# Substitutions in a minibinder against phosphopantetheine adenylyltransferase

The target was phosphopantetheine adenylyltransferase from Acidobacteria bacterium ADurb.Bin340.

Target sequence: MMLAAPSKILGLRGVFVLKAIYPGSFDPVTLGHWDLIQRAEKLVDRLVVAVLHNPGKNPAFSVAERVDFLRELVAPFPNVEVATFHGLLVDFARQENAQCIVRGVRAFSDFEYEFQMALMNRKLHPDLETLFLMPKEEFSVLSSRMVREVGTMGGDITGMVPELFRERIAHRLMNPAELG

Starting binder: EDEDEEEFFEFFEEYLEEEGEDDKELAFLALKLFFRLFGPDLSAEEIFELFEENPEEFLALIQNEFFEKFN

Predicted starting complex, target first:
């Protein structure tokens, strides 16, 4: 796609670089997250998939494991990188010089909370926008919690997580003593 | 309960009357989100005290719980 690729590069000469952050826990990454990453990557010049470091919680996968899965997944995309953040998302967005946050909206029940969070972030950082993307309808009920619940019981998580990681994710969920 | 939630918001409105309109709006959003995410285990006074002691930490608690529930 020779003629399409230069539009992002040429934007550096006449239009500022559009950088977006896709924040989340990704505990673990799902096909819904992967779908969102692929959608977002096409709309922006740079995408930062940002893994939240939440010291007050007990995640199923360490921050390092979550980052590793994501970096393997996005390796083919030169405009996508993976980072971690702690503290406020708006402060991280300032550090990254990002113009917008990307979030997925799966259902109306989620949207009220997403909208309120977006309003709060705008009050804290007025120049930061939030873009809501809809994943494929087939992923509308898919969540990391569902993956964790099914996998912990030894269930089949095929079609829930990227196949590249399926066996590793399944093994870790069945063997929690290896956490840490 | 609905009654606890309404009393909760009335308490904050009265206290926030002296703040600037933008600061008041942010505080109300944060307190409302905290109540909705963490439930009624704390009284309105206790939630407000957490907010006053360290507003940035309070906002981070809201955000982090949000990402846990809506990932």
């Amino acid at each position: 796609m020779m003629l399409a690729a230069p539009s992002k590069i040429l934007g550096l000469r006449g239009v500022f670089v559009l950088k977006a952050i896709y924040p989340g826990s990704f505990d673990p990454v799902t096909l819904g997250h992967w779908d969102l990453i692929q959608r977002a990557e096409k709309l922006v010049d740079r995408l930062v998939v940002a893994v939240l470091h939440n010291p007050g919680k007990n995640p199923a996968f360490s921050v390092a494991e979550r980052v590793d899965f994501l970096r393997e997944l996005v390796a083919p995309f030169p405009n996508v990188e993976v980072a971690t953040f702690h503290g406020l998302l708006v402060d991280f967005a300032r550090q990254e010089n990002a113009q917008c946050i990307v979030r997925g909206v799966r259902a109306f029940s989620d949207f009220e909370y997403e909208f309120q969070m977006a309003l709060m972030n705008r009050k804290l950082h007025p120049d930061l926008e939030t873009l809501f993307l809809m994943p494929k309808e087939e992923f509308s009920v898919l969540s990391s919690r569902m993956v964790r619940e099914v996998g912990t019981m030894g269930g089949d998580i095929t079609g829930m997580v990227p196949e590249l990681f399926r066996e590793r994710i399944a093994h870790r969920l069945m063997n929690p003593a290896e956490l840490g | 309960e609905d009654e606890d939630e309404e009393e909760f918001f009335e308490f904050f409105e009265e206290y926030l009357e002296e703040e600037g309109e933008d600061d008041k709006e942010l505080a109300f959003l944060a307190l409302k989100l905290f109540f909705r995410l963490f439930g009624p285990d704390l009284s309105a006074e206790e939630i407000f005290e957490l907010f006053e002691e360290n507003p940035e930490e309070f906002l981070a608690l809201i955000q982090n719980e949000f990402f846990e529930k809506f990932n």

Every structure and binding outcome here is a computational prediction, and none has been measured.

## Phe70Asn and Asn71Thr

We begin at the binder's tail, where Phe70Asn and Asn71Thr reduced predicted binding. Asn70 kept the backbone hydrogen bond to target Arg103 but lost the ring's packing against Asp110 and Tyr113, while Thr71 only grazed the target. The starting design remained the running best.

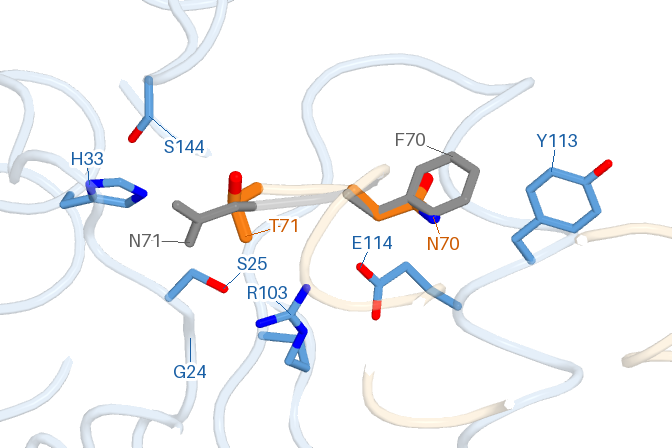
Phe70Asn and Asn71Thr near target Ser25, Arg103 and Tyr113, with old side chains gray, new ones orange and target residues blue. Here and below, any dashes link polar atoms that lie close in one sampled model; the text counts only contacts that most of the models share.

## Arg36Trp and Phe66Lys

Predicted binding was reduced with Arg36Trp in helix 2 and Phe66Lys in helix 4. Trp36 reached beyond target Tyr113 to Glu112 and Gln116. Lys66 formed a salt bridge with target Glu114, but put a positive charge beside Arg103, where the ring had packed. That repulsion may have outweighed the gains.

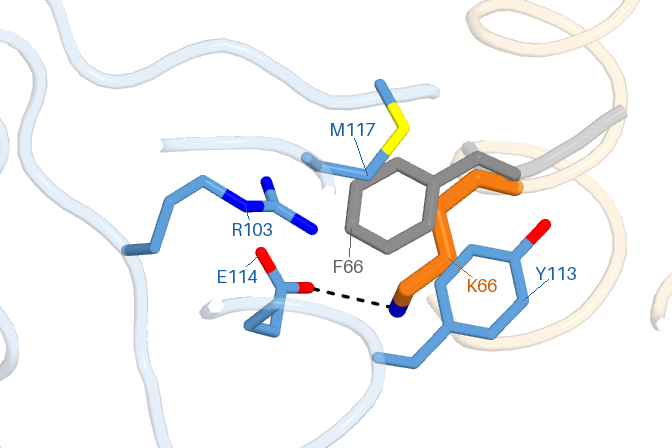
Phe66Lys among target Arg103, Tyr113, Glu114 and Met117.

## Leu59Phe and Ala60Leu

Leu59Phe and Ala60Leu, neighbours in helix 4, improved predicted binding. Phe59 kept its hold on target Met120 and Leu124 and added Leu88. Leu60 rested against target Gly87 and Leu88, where alanine had made little contact. Together they probably buried more hydrophobic surface, and both passed into the running best.

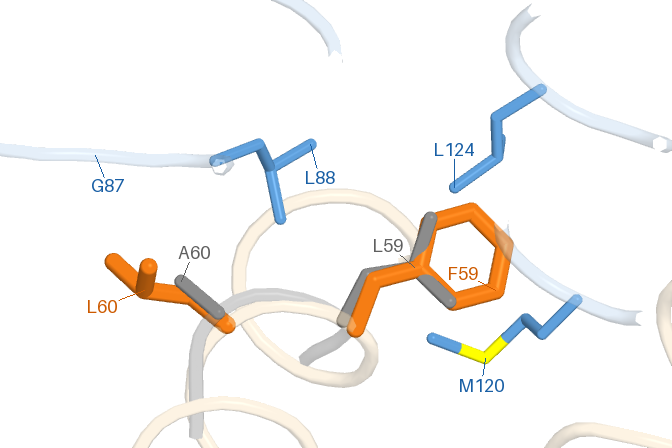
Leu59Phe and Ala60Leu beside target Gly87, Leu88, Met120 and Leu124.

## Arg36Leu, Leu37Phe and Asn71Ser

Combining Arg36Leu, Leu37Phe and Asn71Ser reduced predicted binding. In the running best, Arg36 formed a salt bridge with target Glu112, which leucine could not supply, so this was a plausible cost. Phe37 met target Tyr113 as before, and Ser71 traded a hydrogen bond with His33 for one to Ser25's backbone.

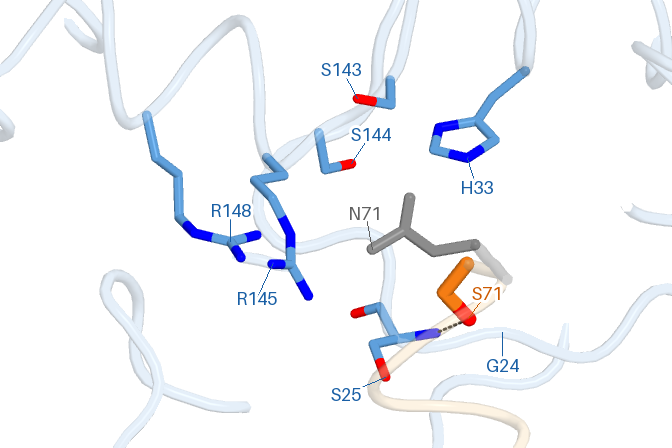
Asn71Ser near target Ser25 and His33.

## Ala30Val, Leu33Trp and Asn71Thr

With Ala30Val, Leu33Trp and Asn71Thr, predicted binding was greatly reduced, and the binder could not be placed reliably. Leu33 had nestled against target Gln116, Met117 and Met120, with Ala30 close to Met120. Larger side chains may have crowded this helix 2 face, but no dependable contacts could confirm it.

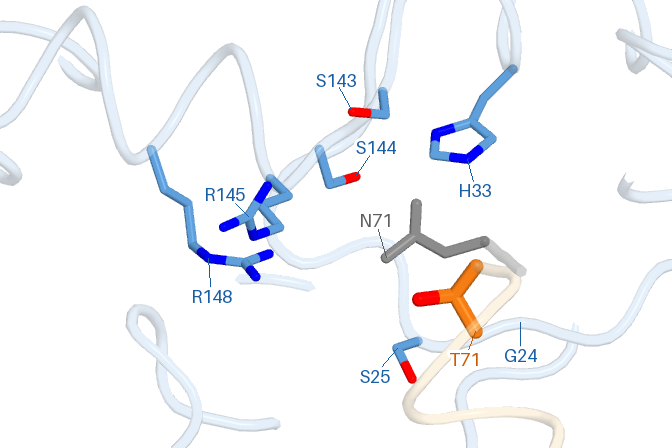
Asn71Thr near target Ser25, His33 and Ser144.

## Leu29Phe and Phe67Glu

Leu29Phe and Phe67Glu reduced predicted binding sharply. Phe29, in helix 2, kept target Leu119 and added Lys123. Glu67, in helix 4, gained a salt bridge with target Arg103 but lost the ring's contacts with Pro23 and Gly24. A charge was probably a poor replacement for that packing.

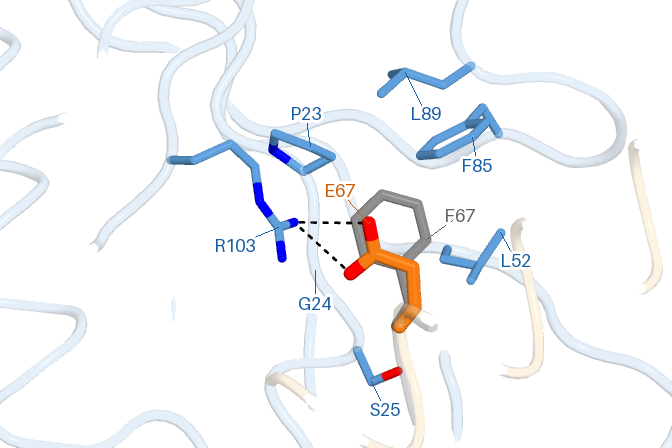
Phe67Glu among target Pro23, Gly24, Leu52 and Arg103.

## Phe8Ala, Glu56Tyr and Asn71Ser

Predicted binding improved with Phe8Ala, Glu56Tyr and Asn71Ser. Glu56 had sat near the like charge of target Asp91, whereas tyrosine lay against Leu88 and hydrogen-bonded to its backbone. Ser71 bonded to the backbone of target Ser25, and position 8 made no lasting contact. All three joined the running best, their separate contributions unknown.

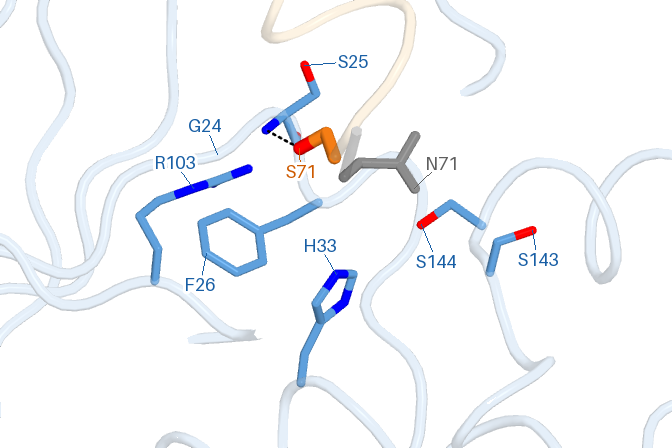
Asn71Ser near target Gly24, Ser25 and His33.

## Leu29Ile and Leu37Phe

Leu29Ile and Leu37Phe left predicted binding essentially unchanged. Ile29 let go of target Gln116 but held Leu119 and Met120, while Phe37 still leaned on Tyr113. Both helix 2 positions apparently tolerated these hydrophobic swaps, though neither was carried forward.

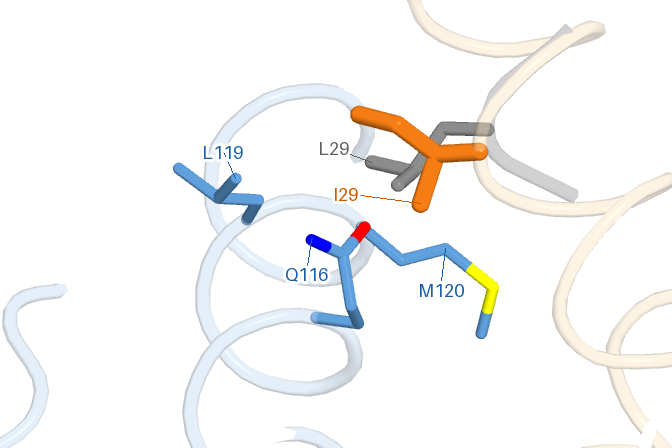
Leu29Ile facing target Gln116, Leu119 and Met120.

## Leu37Phe, Leu50Met and Glu65Lys

The design with Leu37Phe, Leu50Met and Glu65Lys also left predicted binding about level. Phe37 kept target Tyr113, and position 50, in helix 3, stayed off the interface. Lys65 gave up the salt bridge to target Lys57, suggesting that this pairing mattered little.

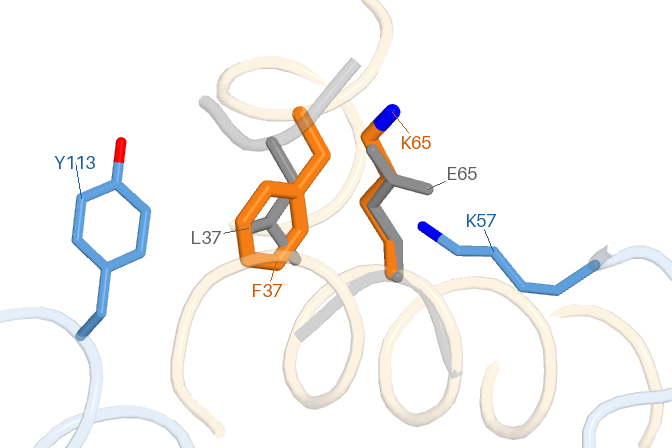
Leu37Phe and Glu65Lys with target Tyr113 and Lys57.

## Gln63Trp and Phe67His

A large reduction in predicted binding followed Gln63Trp and Phe67His in helix 4. Gln63 had hydrogen-bonded to the backbone of target Gly87 and Leu89; tryptophan lost both bonds while reaching Leu52 and Phe85. His67 bonded to target Ser25 but left Pro23 and Arg103. The new contacts apparently could not replace the old fit.

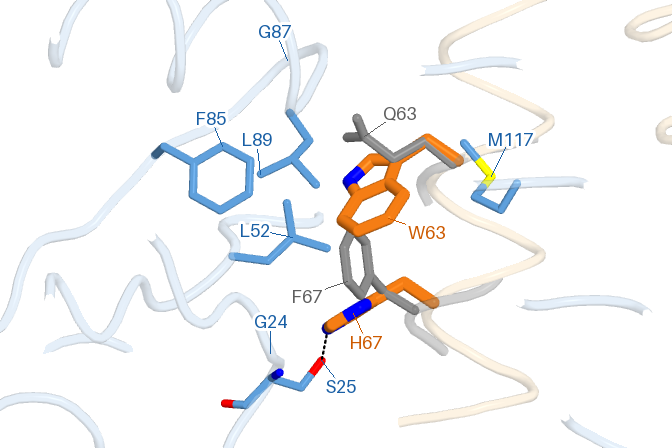
Gln63Trp and Phe67His near target Ser25, Leu52, Gly87 and Leu89.

## Leu29Gln, Ala30Leu and Phe66Glu

Leu29Gln, Ala30Leu and Phe66Glu greatly reduced predicted binding. Gln29 hydrogen-bonded to target Gln116 but left Met120, which Leu30 now touched. Glu66 paired with target Arg103, yet sat near Glu114 and lost Tyr113. This mirrored Lys66: between opposite target charges, either sign met a repelling neighbour.

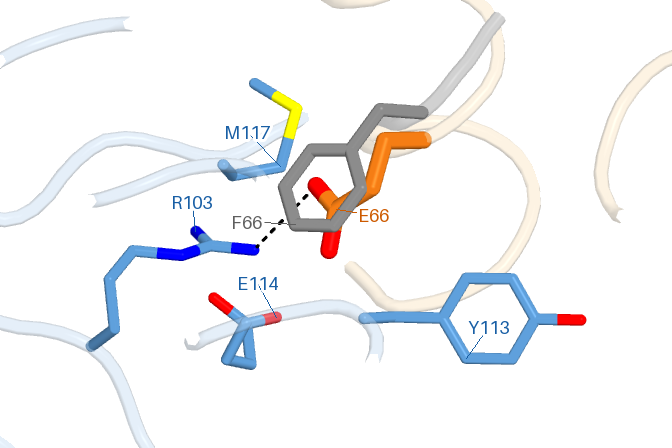
Phe66Glu among target Arg103, Tyr113, Glu114 and Met117.

## Leu16Ile and Ser43Thr

Predicted binding was practically unchanged by Leu16Ile in helix 1 and Ser43Thr in a loop. Neither position engaged the target steadily before or after, which probably explains why these conservative substitutions did so little.

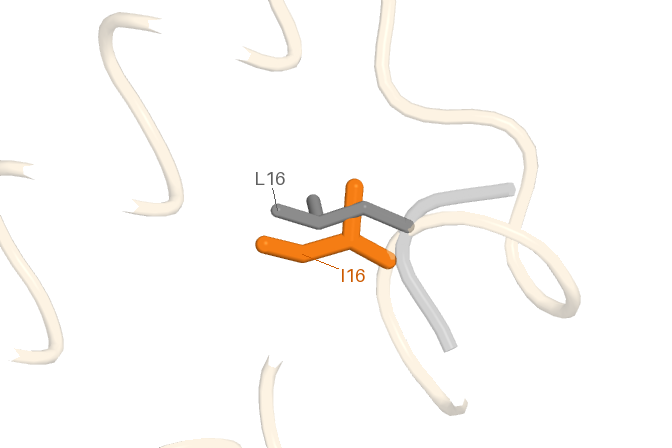
Leu16Ile, with no target residue close enough to be drawn.

## Glu25Ala, Gln63Ala and Phe66Tyr

Glu25Ala, Gln63Ala and Phe66Tyr brought a steep reduction in predicted binding. The alanines removed the salt bridge to target Lys123 and the hydrogen bonds to the Gly87 and Leu89 backbone. Tyr66 bonded to target Arg103 and Glu114 but left Tyr113. Losing Gln63's bonds was again a plausible cause, though not an isolated one.

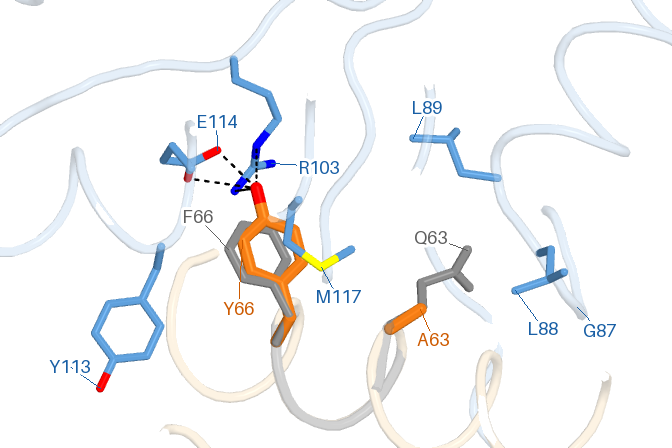
Gln63Ala and Phe66Tyr near target Gly87, Leu89, Arg103 and Glu114.

## Leu29Ile, Tyr56Glu and Phe59Tyr

With Leu29Ile, Tyr56Glu and Phe59Tyr, predicted binding held roughly steady. Ile29 again covered target Leu119 and Met120. Positions 56 and 59 both lost target Leu88, although Tyr59 retained Met120 and Leu124. That cautions us against crediting Tyr56 alone for the earlier improvement.

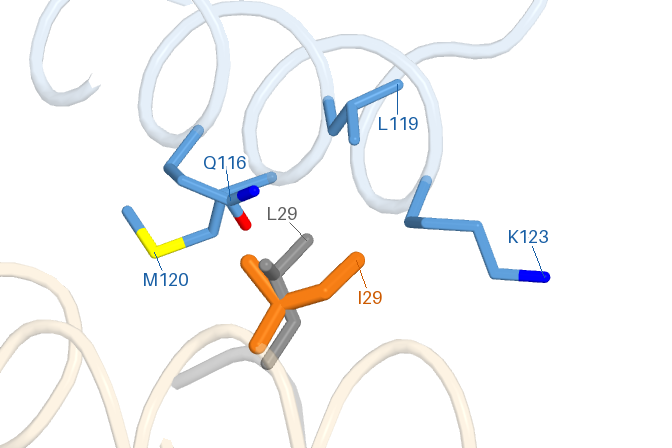
Leu29Ile beside target Gln116, Leu119 and Met120.

## Arg36Met and Leu37Tyr

Predicted binding was strongly reduced by Arg36Met and Leu37Tyr. Met36 lay against target Glu112, Tyr113 and Gln116 without the salt bridge. Tyr37 extended to target Met117, while binder Leu33, Phe59 and Ile62 each lost a contact. The missing charge or disturbed packing could have been responsible.

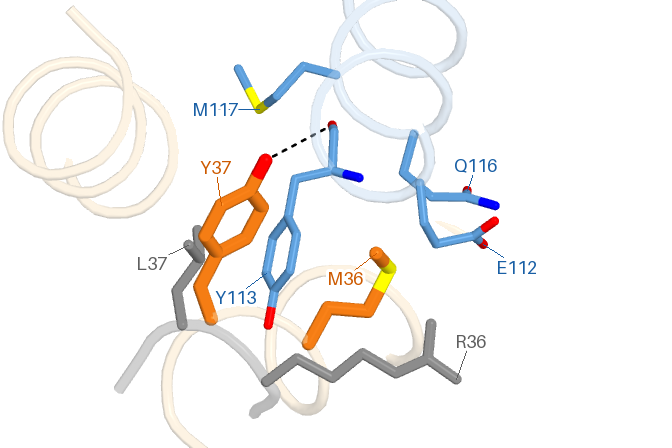
Arg36Met and Leu37Tyr near target Glu112, Tyr113, Gln116 and Met117.

## Glu25Arg, Leu29Phe and Glu65Ala

Glu25Arg, Leu29Phe and Glu65Ala also reduced predicted binding greatly. Arg25 and Ala65 lost the salt bridges to target Lys123 and Lys57, and Phe29 retained only Leu119. Since the Lys57 bridge had seemed dispensable, the two helix 2 substitutions were the likelier causes.

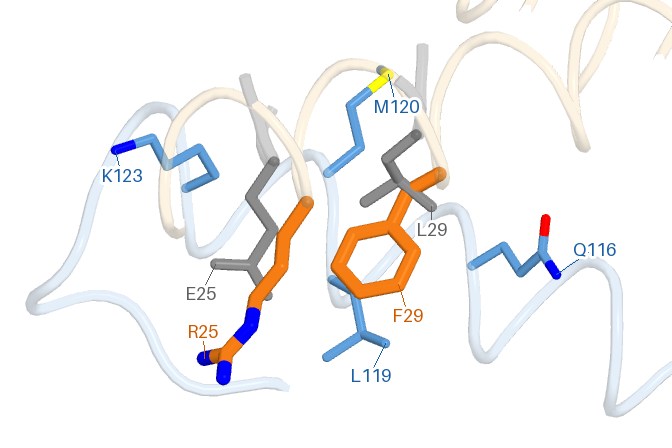
Glu25Arg and Leu29Phe near target Leu119, Met120 and Lys123.

## Leu37Phe and Glu65Lys

Leu37Phe and Glu65Lys, now without Leu50Met, made no appreciable difference to predicted binding. Phe37 stayed on target Tyr113 and Lys65 had no stable partner, reinforcing the inference that the bridge to target Lys57 was optional.

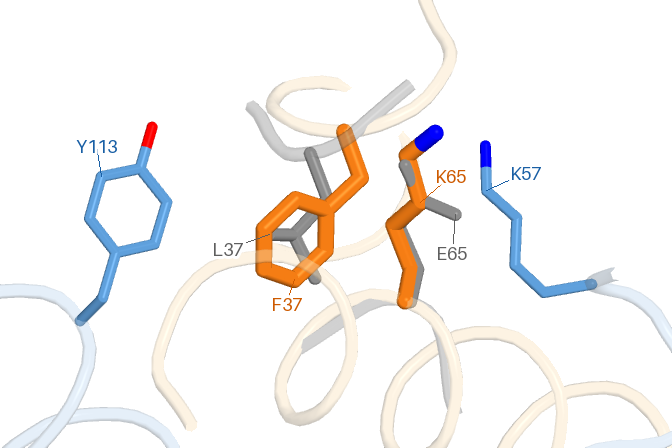
Leu37Phe and Glu65Lys with target Tyr113 and Lys57.

## Leu29Gln, Glu65Pro and Glu68Asp

Under Leu29Gln, Glu65Pro and Glu68Asp, predicted binding was heavily reduced. The binder shifted, and Gln29 and Pro65 held no steady target contacts. Asp68 left target Lys57 to pair with Arg148, near the like charge of Asp27. Proline may have distorted helix 4, and glutamine probably suited the hydrophobic patch poorly.

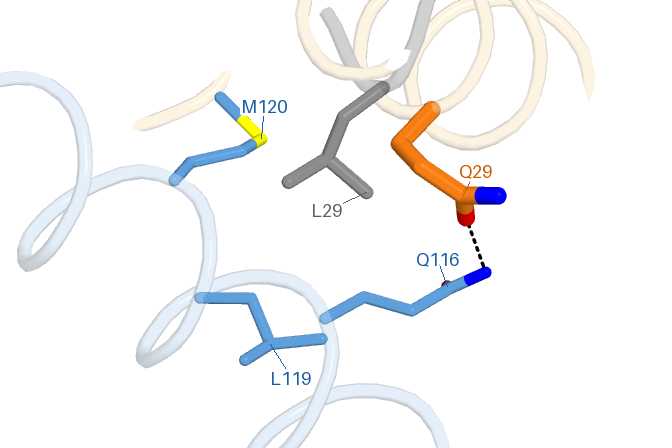
Leu29Gln with target Gln116, Leu119 and Met120.

## What this target wants from a binder

The best design overall carried Phe8Ala, Glu56Tyr, Leu59Phe, Ala60Leu and Asn71Ser. Its predicted binding was greatly improved over the start, with a confidently modelled interface.

Final binder: EDEDEEEAFEFFEEYLEEEGEDDKELAFLALKLFFRLFGPDLSAEEIFELFEENPYEFFLLIQNEFFEKFS

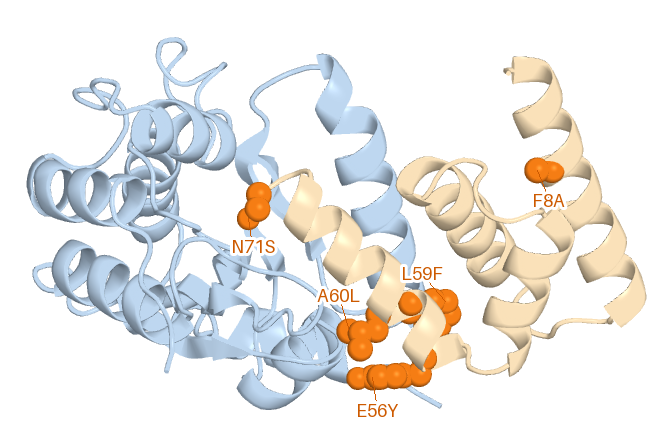
The final complex, with the target pale blue, the binder pale orange and side chains that differ from the start as orange spheres.

Most substitutions came in groups, so individual preferences remain inferences. On helix 2, the predictions favored hydrophobic side chains against the target helix spanning Tyr113 to Leu124: leucine or isoleucine at 29, leucine at 26 and 33, and leucine or phenylalanine at 37. They also favored keeping binder Glu25 and Arg36, paired with target Lys123 and Glu112.

On helix 4, they favored an aromatic ring at 59 and leucine at 60, near target Leu88, and Gln63 for its hydrogen bonds to the target backbone. They favored phenylalanines at 66, 67 and 70, packing around target Arg103, Leu52 and Tyr113. Binder position 56 accepted tyrosine or glutamate, 65 accepted either charge, and Ser71 fitted beside target Ser25.

The predictions argued against charges at 66 or 67, glutamine or phenylalanine at 29, extra bulk at 30 and 33, proline at 65, and replacing Gln63 or Arg36. Above all, they favored adding hydrophobic contact while preserving the existing rings, whose loss new salt bridges did not appear to repay.